# Side-chain edits in a minibinder against MtrR

The target is the HTH-type transcriptional regulator MtrR from Clostridia: MPKDKHASRARIVMAARKEFLEKGFEKASMRTIAQAAGMTSAGLYRHFADKEAMFSALVEPLMEELQEMCSAMEARNYGFLEKGTLDEMWDGEAELVYLLPLVYRYFEEFRLLLCCSSGTRYGNFIHDFVTLEQEKTMEFLAAARQKGWETKEIDPRELHLLLSAYTSAFFEIVIHKFTKEEAEHYLSTFRKFFYPGWRAIFKCTPGS

The starting design is a 69-residue minibinder: MKTPKEEIKEAAKKIKKILKKYPDLDLVLGINDEFTEEEKLAVKIYDKLRRKYGFYFKYMWKKLIKEDD

The predicted pose of the binder on its target:
Amino acid sequence: MPKDKHASRARIVMAARKEFLEKGFEKASMRTIAQAAGMTSAGLYRHFADKEAMFSALVEPLMEELQEMCSAMEARNYGFLEKGTLDEMWDGEAELVYLLPLVYRYFEEFRLLLCCSSGTRYGNFIHDFVTLEQEKTMEFLAAARQKGWETKEIDPRELHLLLSAYTSAFFEIVIHKFTKEEAEHYLSTFRKFFYPGWRAIFKCTPGS
Amino acid sequence: MKTPKEEIKEAAKKIKKILKKYPDLDLVLGINDEFTEEEKLAVKIYDKLRRKYGFYFKYMWKKLIKEDD
Repeated sequence: MPKDKHASRARIVMAARKEFLEKGFEKASMRTIAQAAGMTSAGLYRHFADKEAMFSALVEPLMEELQEMCSAMEARNYGFLEKGTLDEMWDGEAELVYLLPLVYRYFEEFRLLLCCSSGTRYGNFIHDFVTLEQEKTMEFLAAARQKGWETKEIDPRELHLLLSAYTSAFFEIVIHKFTKEEAEHYLSTFRKFFYPGWRAIFKCTPGS
Repeated sequence: MKTPKEEIKEAAKKIKKILKKYPDLDLVLGINDEFTEEEKLAVKIYDKLRRKYGFYFKYMWKKLIKEDD
């Protein structure tokens, strides 16, 4: 039976995953990956142009689903705004409904992004994610004001810093390798800590 | 100083113009020796920004490339 290219690529990806998780991107060895995949370094380069290409192959499926999840969360929030039920937005458990399932479906890939990506284009993932969240939050608040909701102005730089703290606190479940059950309990506490602050800062109440 | 959004918007305008002229250009596949200088420029700008802005670029680019001017 001839070997097909996909079976060889799968062996490389499996070996690369182990090496990147153990050493991080910068210290990972192309030679070690090739040996673990049962081929020469030249054979490895036939499948991947460089080390970052292998890293990308591991994390890009997650990046695509994360992009879709971010779009779905945004659409959900605008749905509350369009229905005139924005106050119900605070009752949702967005982290539990949208983010947590994704985290545990892609747990190793999130560990790669958060712990192992220095030296790649993914090395500033938290910052890049927060930059997007900040922009979308500012746009959403402006849209809510246009629809008559009372919201507070916030300095964009201060919002960025607070979103960074919030986002980093969420991803501690990955850093500290929480089970899904531990994460569910932690996120209940996390919401009790952060949501009153967000409500105070943004307000988002029906206009007078 | 340009914000990340402004930088990406400016790049999108330049790259969209080039893509209209070269509709088969694939920005991800890297530079081909047969590419014109315009095609090489588009690929270089794209690669620079995806490296600089990561996930933010990925999200914003998908939205901006769909917009018609």

The site is mostly helical. On binder helix 3, F55 sits in a largely hydrophobic patch of target M63, L66, Q67, C70, F125, F129 and L132, with the binder's Y56 and Y59 alongside. Target glutamates and target R121 form a charged rim. Below, residues belong to the binder unless marked as the target's. All structures and binding outcomes here are computed, not measured.

## 1. K62→S

Evaluated against the start, K62→S helps predicted binding. Serine keeps this helix 3 position against target Q67, while K63 gains a hydrogen bond to target S71, and K58 and Y59 each lose one. These exchanges do not clearly explain the gain. The edit is carried forward.

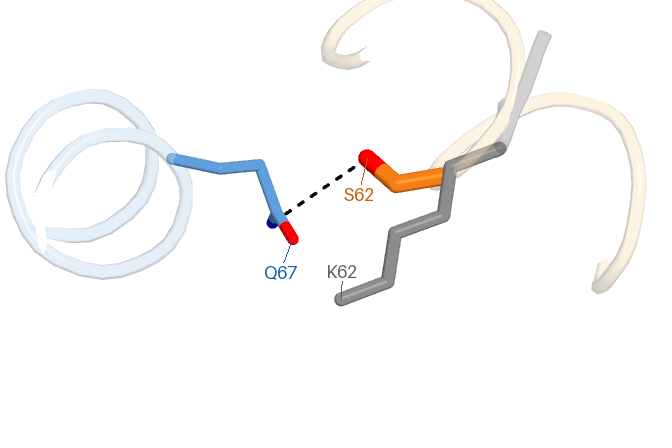
K62→S beside target Q67, with the old side chain gray, the new one orange and the target residue blue. Each close-up shows one of several predicted models, with close polar atoms joined by dashes; the text goes by what most predictions agree on, which may be fewer bonds.

## 2. Y53→E and M60→F

In the modelled complex, the variant with Y53→E and M60→F binds far less favorably than the running best. Beforehand, Y53 on helix 2 only grazes target D128, and M60 on helix 3 grazes target L132, E135 and K136. The variant has no reliable placement, so charge repulsion and crowding remain guesses.

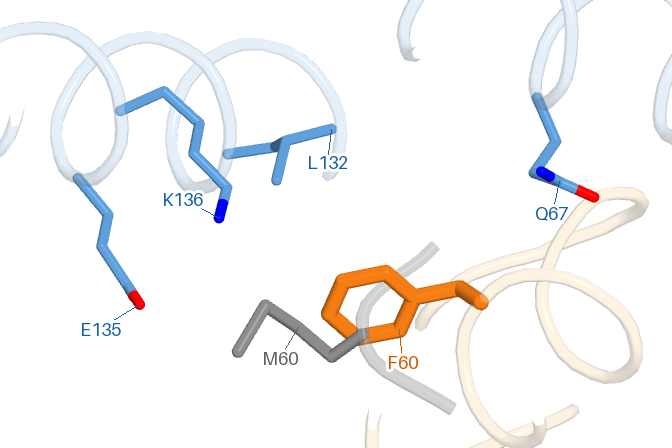
M60→F overlaid on the earlier pose, with target Q67, L132, E135 and K136.

## 3. K5→A and K58→Y

When K5→A and K58→Y enter the running best, predicted binding declines sharply. K5 on helix 1 forms salt bridges with target E135 and E139, as K58 on helix 3 does with target E60 and E64. Removing both charges may be costly, but no dependable complex emerges and neither edit is isolated.

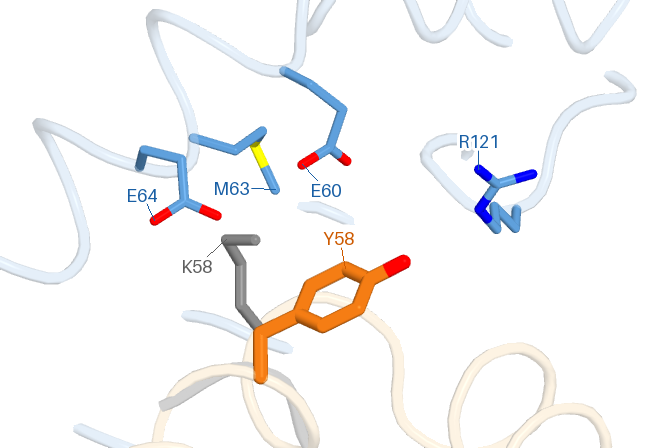
K58→Y overlaid on the earlier pose, with target E60, M63, E64 and R121.

## 4. R50→Y

With R50→Y, binding rises substantially, per the model. Arginine on helix 2 puts a positive charge beside target R121. Tyrosine instead lies against target E60, M63, R121 and Y122 and hydrogen-bonds to that glutamate, plausibly trading repulsion for broad packing. D47 also gains a salt bridge to target R121, and L29 reaches target S56 and A57. This variant becomes the running best.

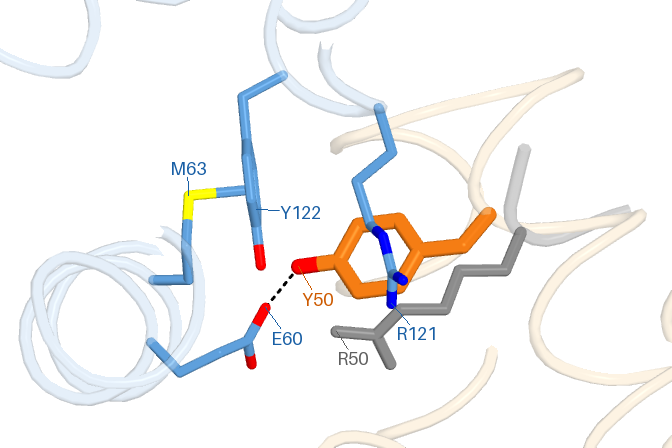
R50→Y among target E60, M63, R121 and Y122.

## 5. R51→Q and Y56→F

In this binder, R51→Q with Y56→F reduces predicted binding. Glutamine on helix 2 removes a like charge near target R121 but gives up the salt bridge to target E52. Phenylalanine keeps the packing against target T131, L132 and E135 but cannot hydrogen-bond to that glutamate. Either lost polar contact could matter.

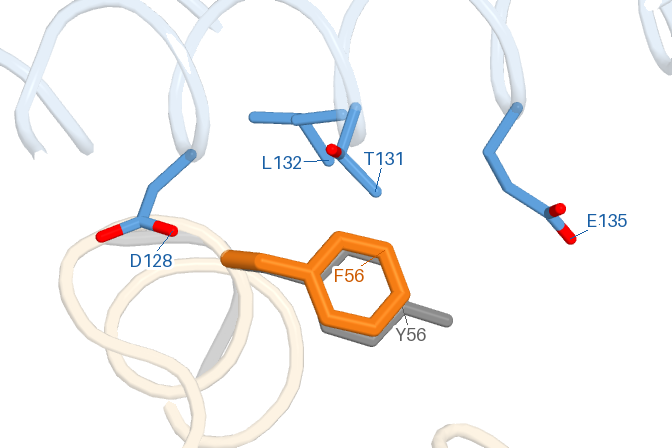
Y56→F beside target D128, T131, L132 and E135.

## 6. G54→H

Evaluated alone, G54→H badly hurts predicted binding. The loop glycine scarcely meets target R121 and D128. Histidine rests against that aspartate, and contacts shift elsewhere: K5 loses both salt bridges, and L29 trades target S56 for target F48. A side chain here may change how the binder seats.

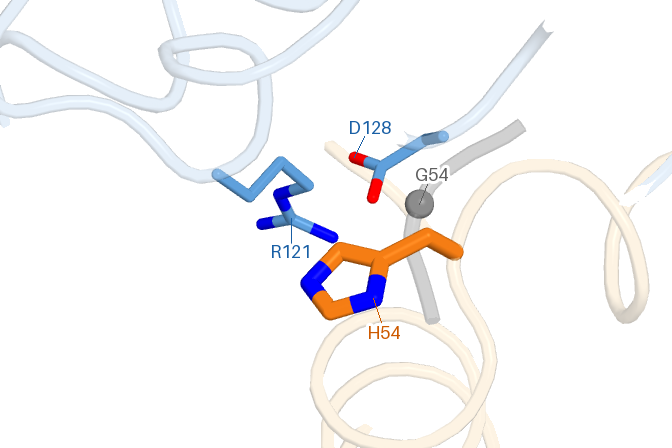
G54→H beside target R121 and D128.

## 7. G54→K

In the modelled complex, the G54→K variant binds less favorably than the running best. Lysine touches target D128 without forming a salt bridge, and contacts around K5 and L29 again rearrange. The loop probably benefits from glycine's small size or backbone freedom.

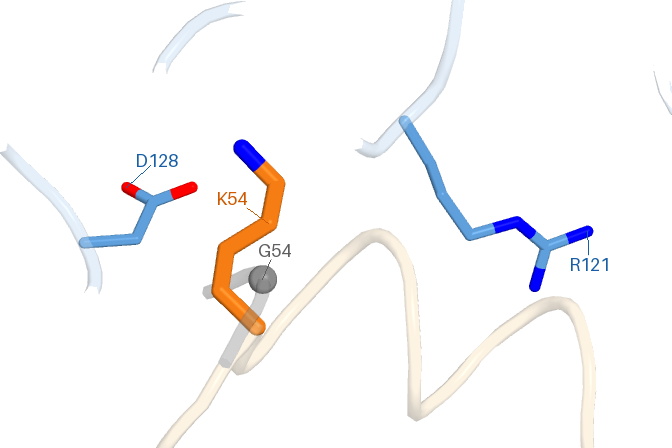
G54→K beside target R121 and D128.

## 8. G30→K

When G30→K is introduced, predicted binding declines. This loop glycine only brushes target A49. Lysine brings a positive charge close to target R121, so repulsion is a likely cause.

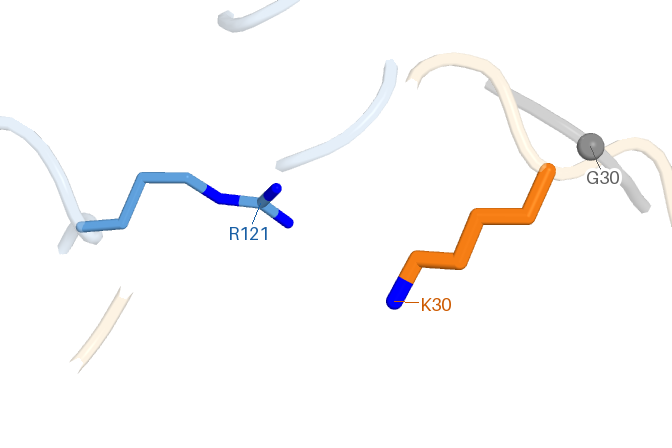
G30→K near target R121.

## 9. D47→N

With D47→N, binding holds about steady, per the model. On helix 2, the salt bridge to target R121 becomes a hydrogen bond, suggesting that a neutral acceptor can serve this arginine too. The running best keeps D47.

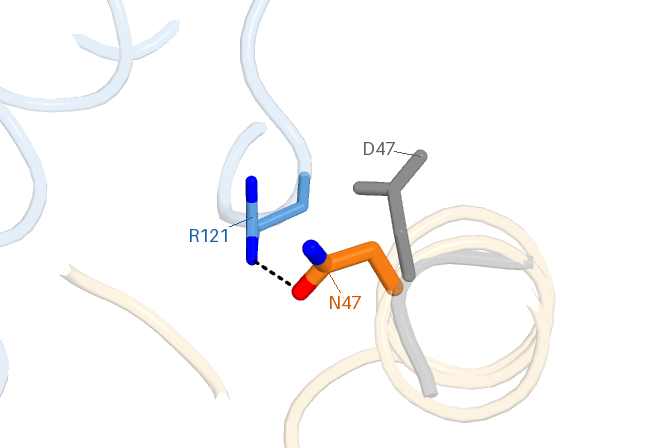
D47→N beside target R121.

## 10. D47→H

In this binder, D47→H reduces computed binding. Histidine leans on target R121 with neither a salt bridge nor a hydrogen bond, and Y50 loses contact with target M63. Set beside the asparagine result, this suggests the arginine needs a well-placed polar partner.

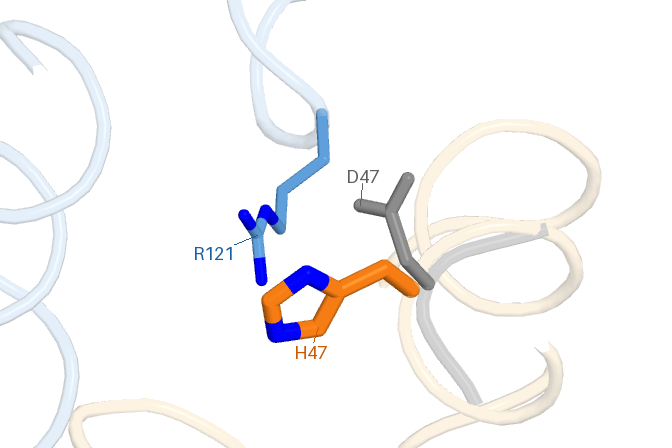
D47→H beside target R121.

## 11. R51→K and G54→Q

Evaluated together, R51→K and G54→Q severely hurt predicted binding. Lysine retains the charge that pairs with target E52 but has less reach, while glutamine adds bulk to the loop near target D128. The result fits the earlier G54 edits, though without a trustworthy pose or separate variants neither edit can take the blame.

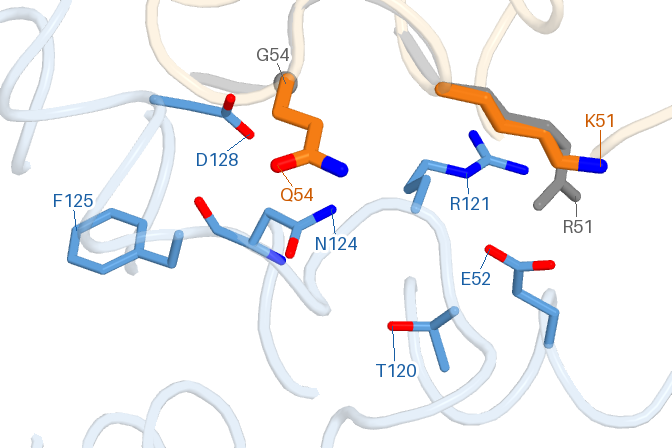
G54→Q and R51→K overlaid on the earlier pose, with target E52, T120, R121, N124, F125 and D128.

## 12. K5→Y and Y50→F

In the modelled complex, the variant with K5→Y and Y50→F binds about as favorably as the running best. Position 5 loses its salt bridges and makes no lasting contact. F50 stays against target R121 and Y122 but leaves target E60 and M63, while V28 gains a backbone hydrogen bond with target R121. The ring at 50 may matter more than its hydroxyl, although the edits could offset each other. Neither is kept.

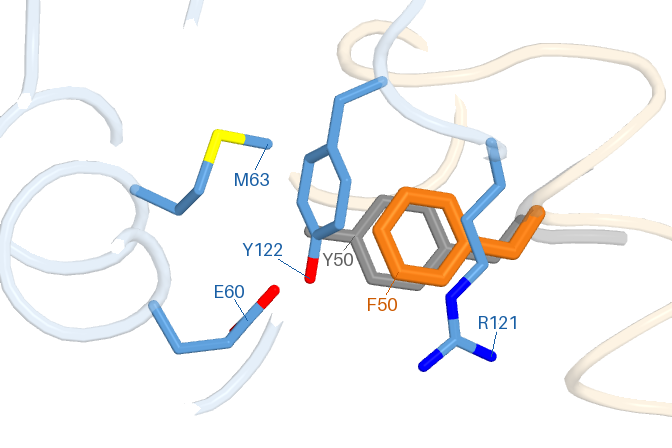
Y50→F among target E60, M63, R121 and Y122.

## 13. L29→G and K58→Y

When L29→G and K58→Y are introduced, predicted binding improves. Glycine gives up the loop leucine's packing against target A53, S56 and A57, and neighboring V28 picks up target S56. Y58 loses the lysine's salt bridges but lies across target M63, E64 and Q67.

Both edits are carried forward, and neither can be credited alone. K58→Y also appears in variant 3, so its value may depend on the accompanying edits.

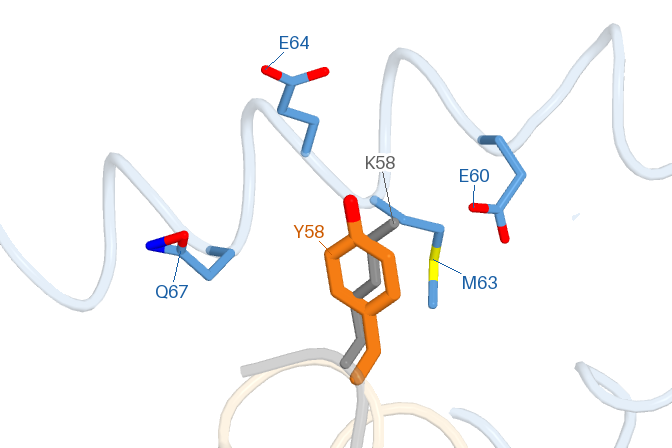
K58→Y beside target E60, M63, E64 and Q67.

## 14. Y50→D

With Y50→D, binding drops steeply, per the model. Aspartate forms a salt bridge with target R121 but abandons target E60, M63 and Y122, and V28 loses its packing too. One charge pair apparently cannot replace the ring's surface.

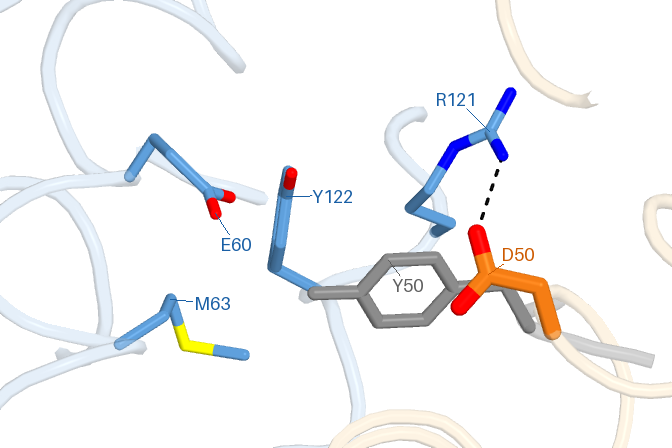
Y50→D among target E60, M63, R121 and Y122.

## 15. G29→I and Y58→W

In this binder, G29→I with Y58→W greatly reduces predicted binding. Isoleucine, like glycine, hardly reaches target A49 and A53. Tryptophan hydrogen-bonds to the backbone of target M63 but leaves target Q67, while Y50 loses target E60 and V28 loses target S56. Added bulk at either position may disturb those contacts.

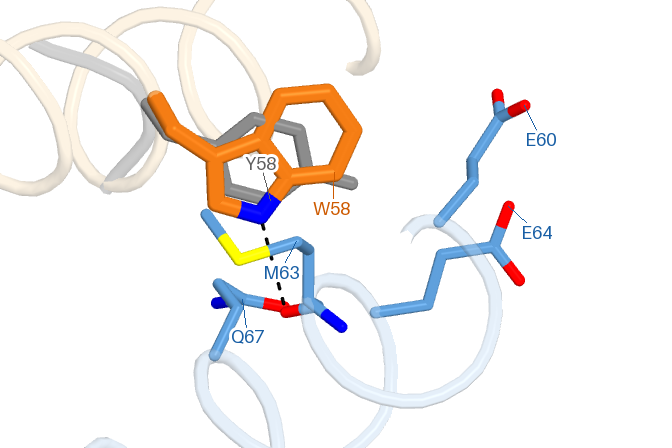
Y58→W beside target E60, M63, E64 and Q67.

## 16. Y50→K

Evaluated alone, Y50→K greatly hurts predicted binding, and the binder cannot be placed with confidence. Lysine removes the ring and would return a positive charge to the vicinity of target R121, probably recreating the drawback of the original arginine.

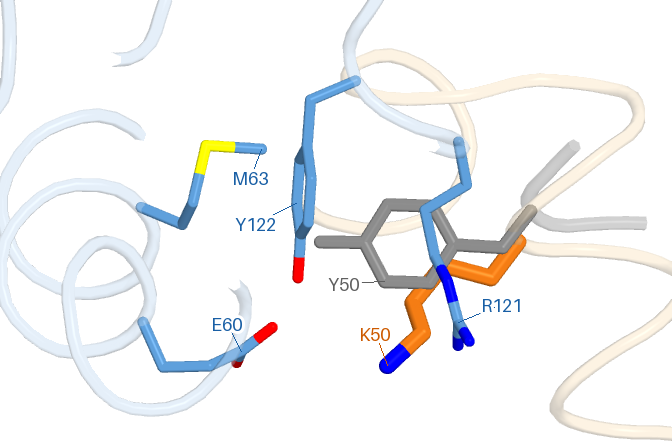
Y50→K overlaid on the earlier pose, with target E60, M63, R121 and Y122.

## 17. Y50→I and Y59→L

As modelled, the variant with Y50→I and Y59→L binds far less favorably than the running best. Y50 covers target E60, M63, R121 and Y122, while Y59 contacts target Q67, C70, L132 and K136 and hydrogen-bonds to target E74. Smaller aliphatic side chains may fail to span these surfaces, but there is no reliable pose to check, and the edits are not separated.

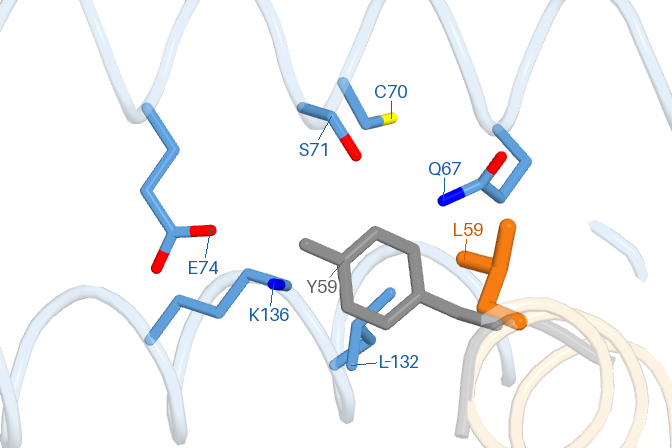
Y59→L overlaid on the earlier pose, with target Q67, C70, S71, E74, L132 and K136.

## What this target wants

The overall best is variant 13, which carries L29→G, R50→Y, K58→Y and K62→S. It is predicted to bind far better than the start, with a confidently modelled interface.

Its sequence is: MKTPKEEIKEAAKKIKKILKKYPDLDLVGGINDEFTEEEKLAVKIYDKLYRKYGFYFYYMWSKLIKEDD

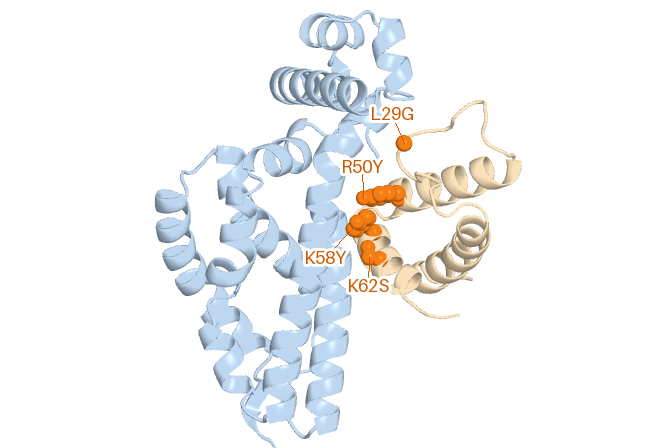
The final complex, with the target pale blue, the binder pale orange and side chains that differ from the start as orange spheres.

The predictions favor an aromatic face on binder helices 2 and 3. The clearest preference is at position 50, where tyrosine, or possibly phenylalanine, covers target R121 and Y122. F55 fills the hydrophobic patch, Y56 and Y59 combine packing with hydrogen bonds to target E135 and E74, and Y58 lies along target M63, E64 and Q67. None of those four is tested alone.

At the rim, the predictions favor aspartate or asparagine at 47 facing target R121, and serine over lysine at 62. The best design also pairs R51 with target E52, rests V28 against target S56 and E60, and hydrogen-bonds K63 to target S71. The K5 salt bridges may be dispensable.

The changes to avoid, by these predictions, are a charged residue at 50, histidine at 47, lysine at 30 and bulky replacements for G54.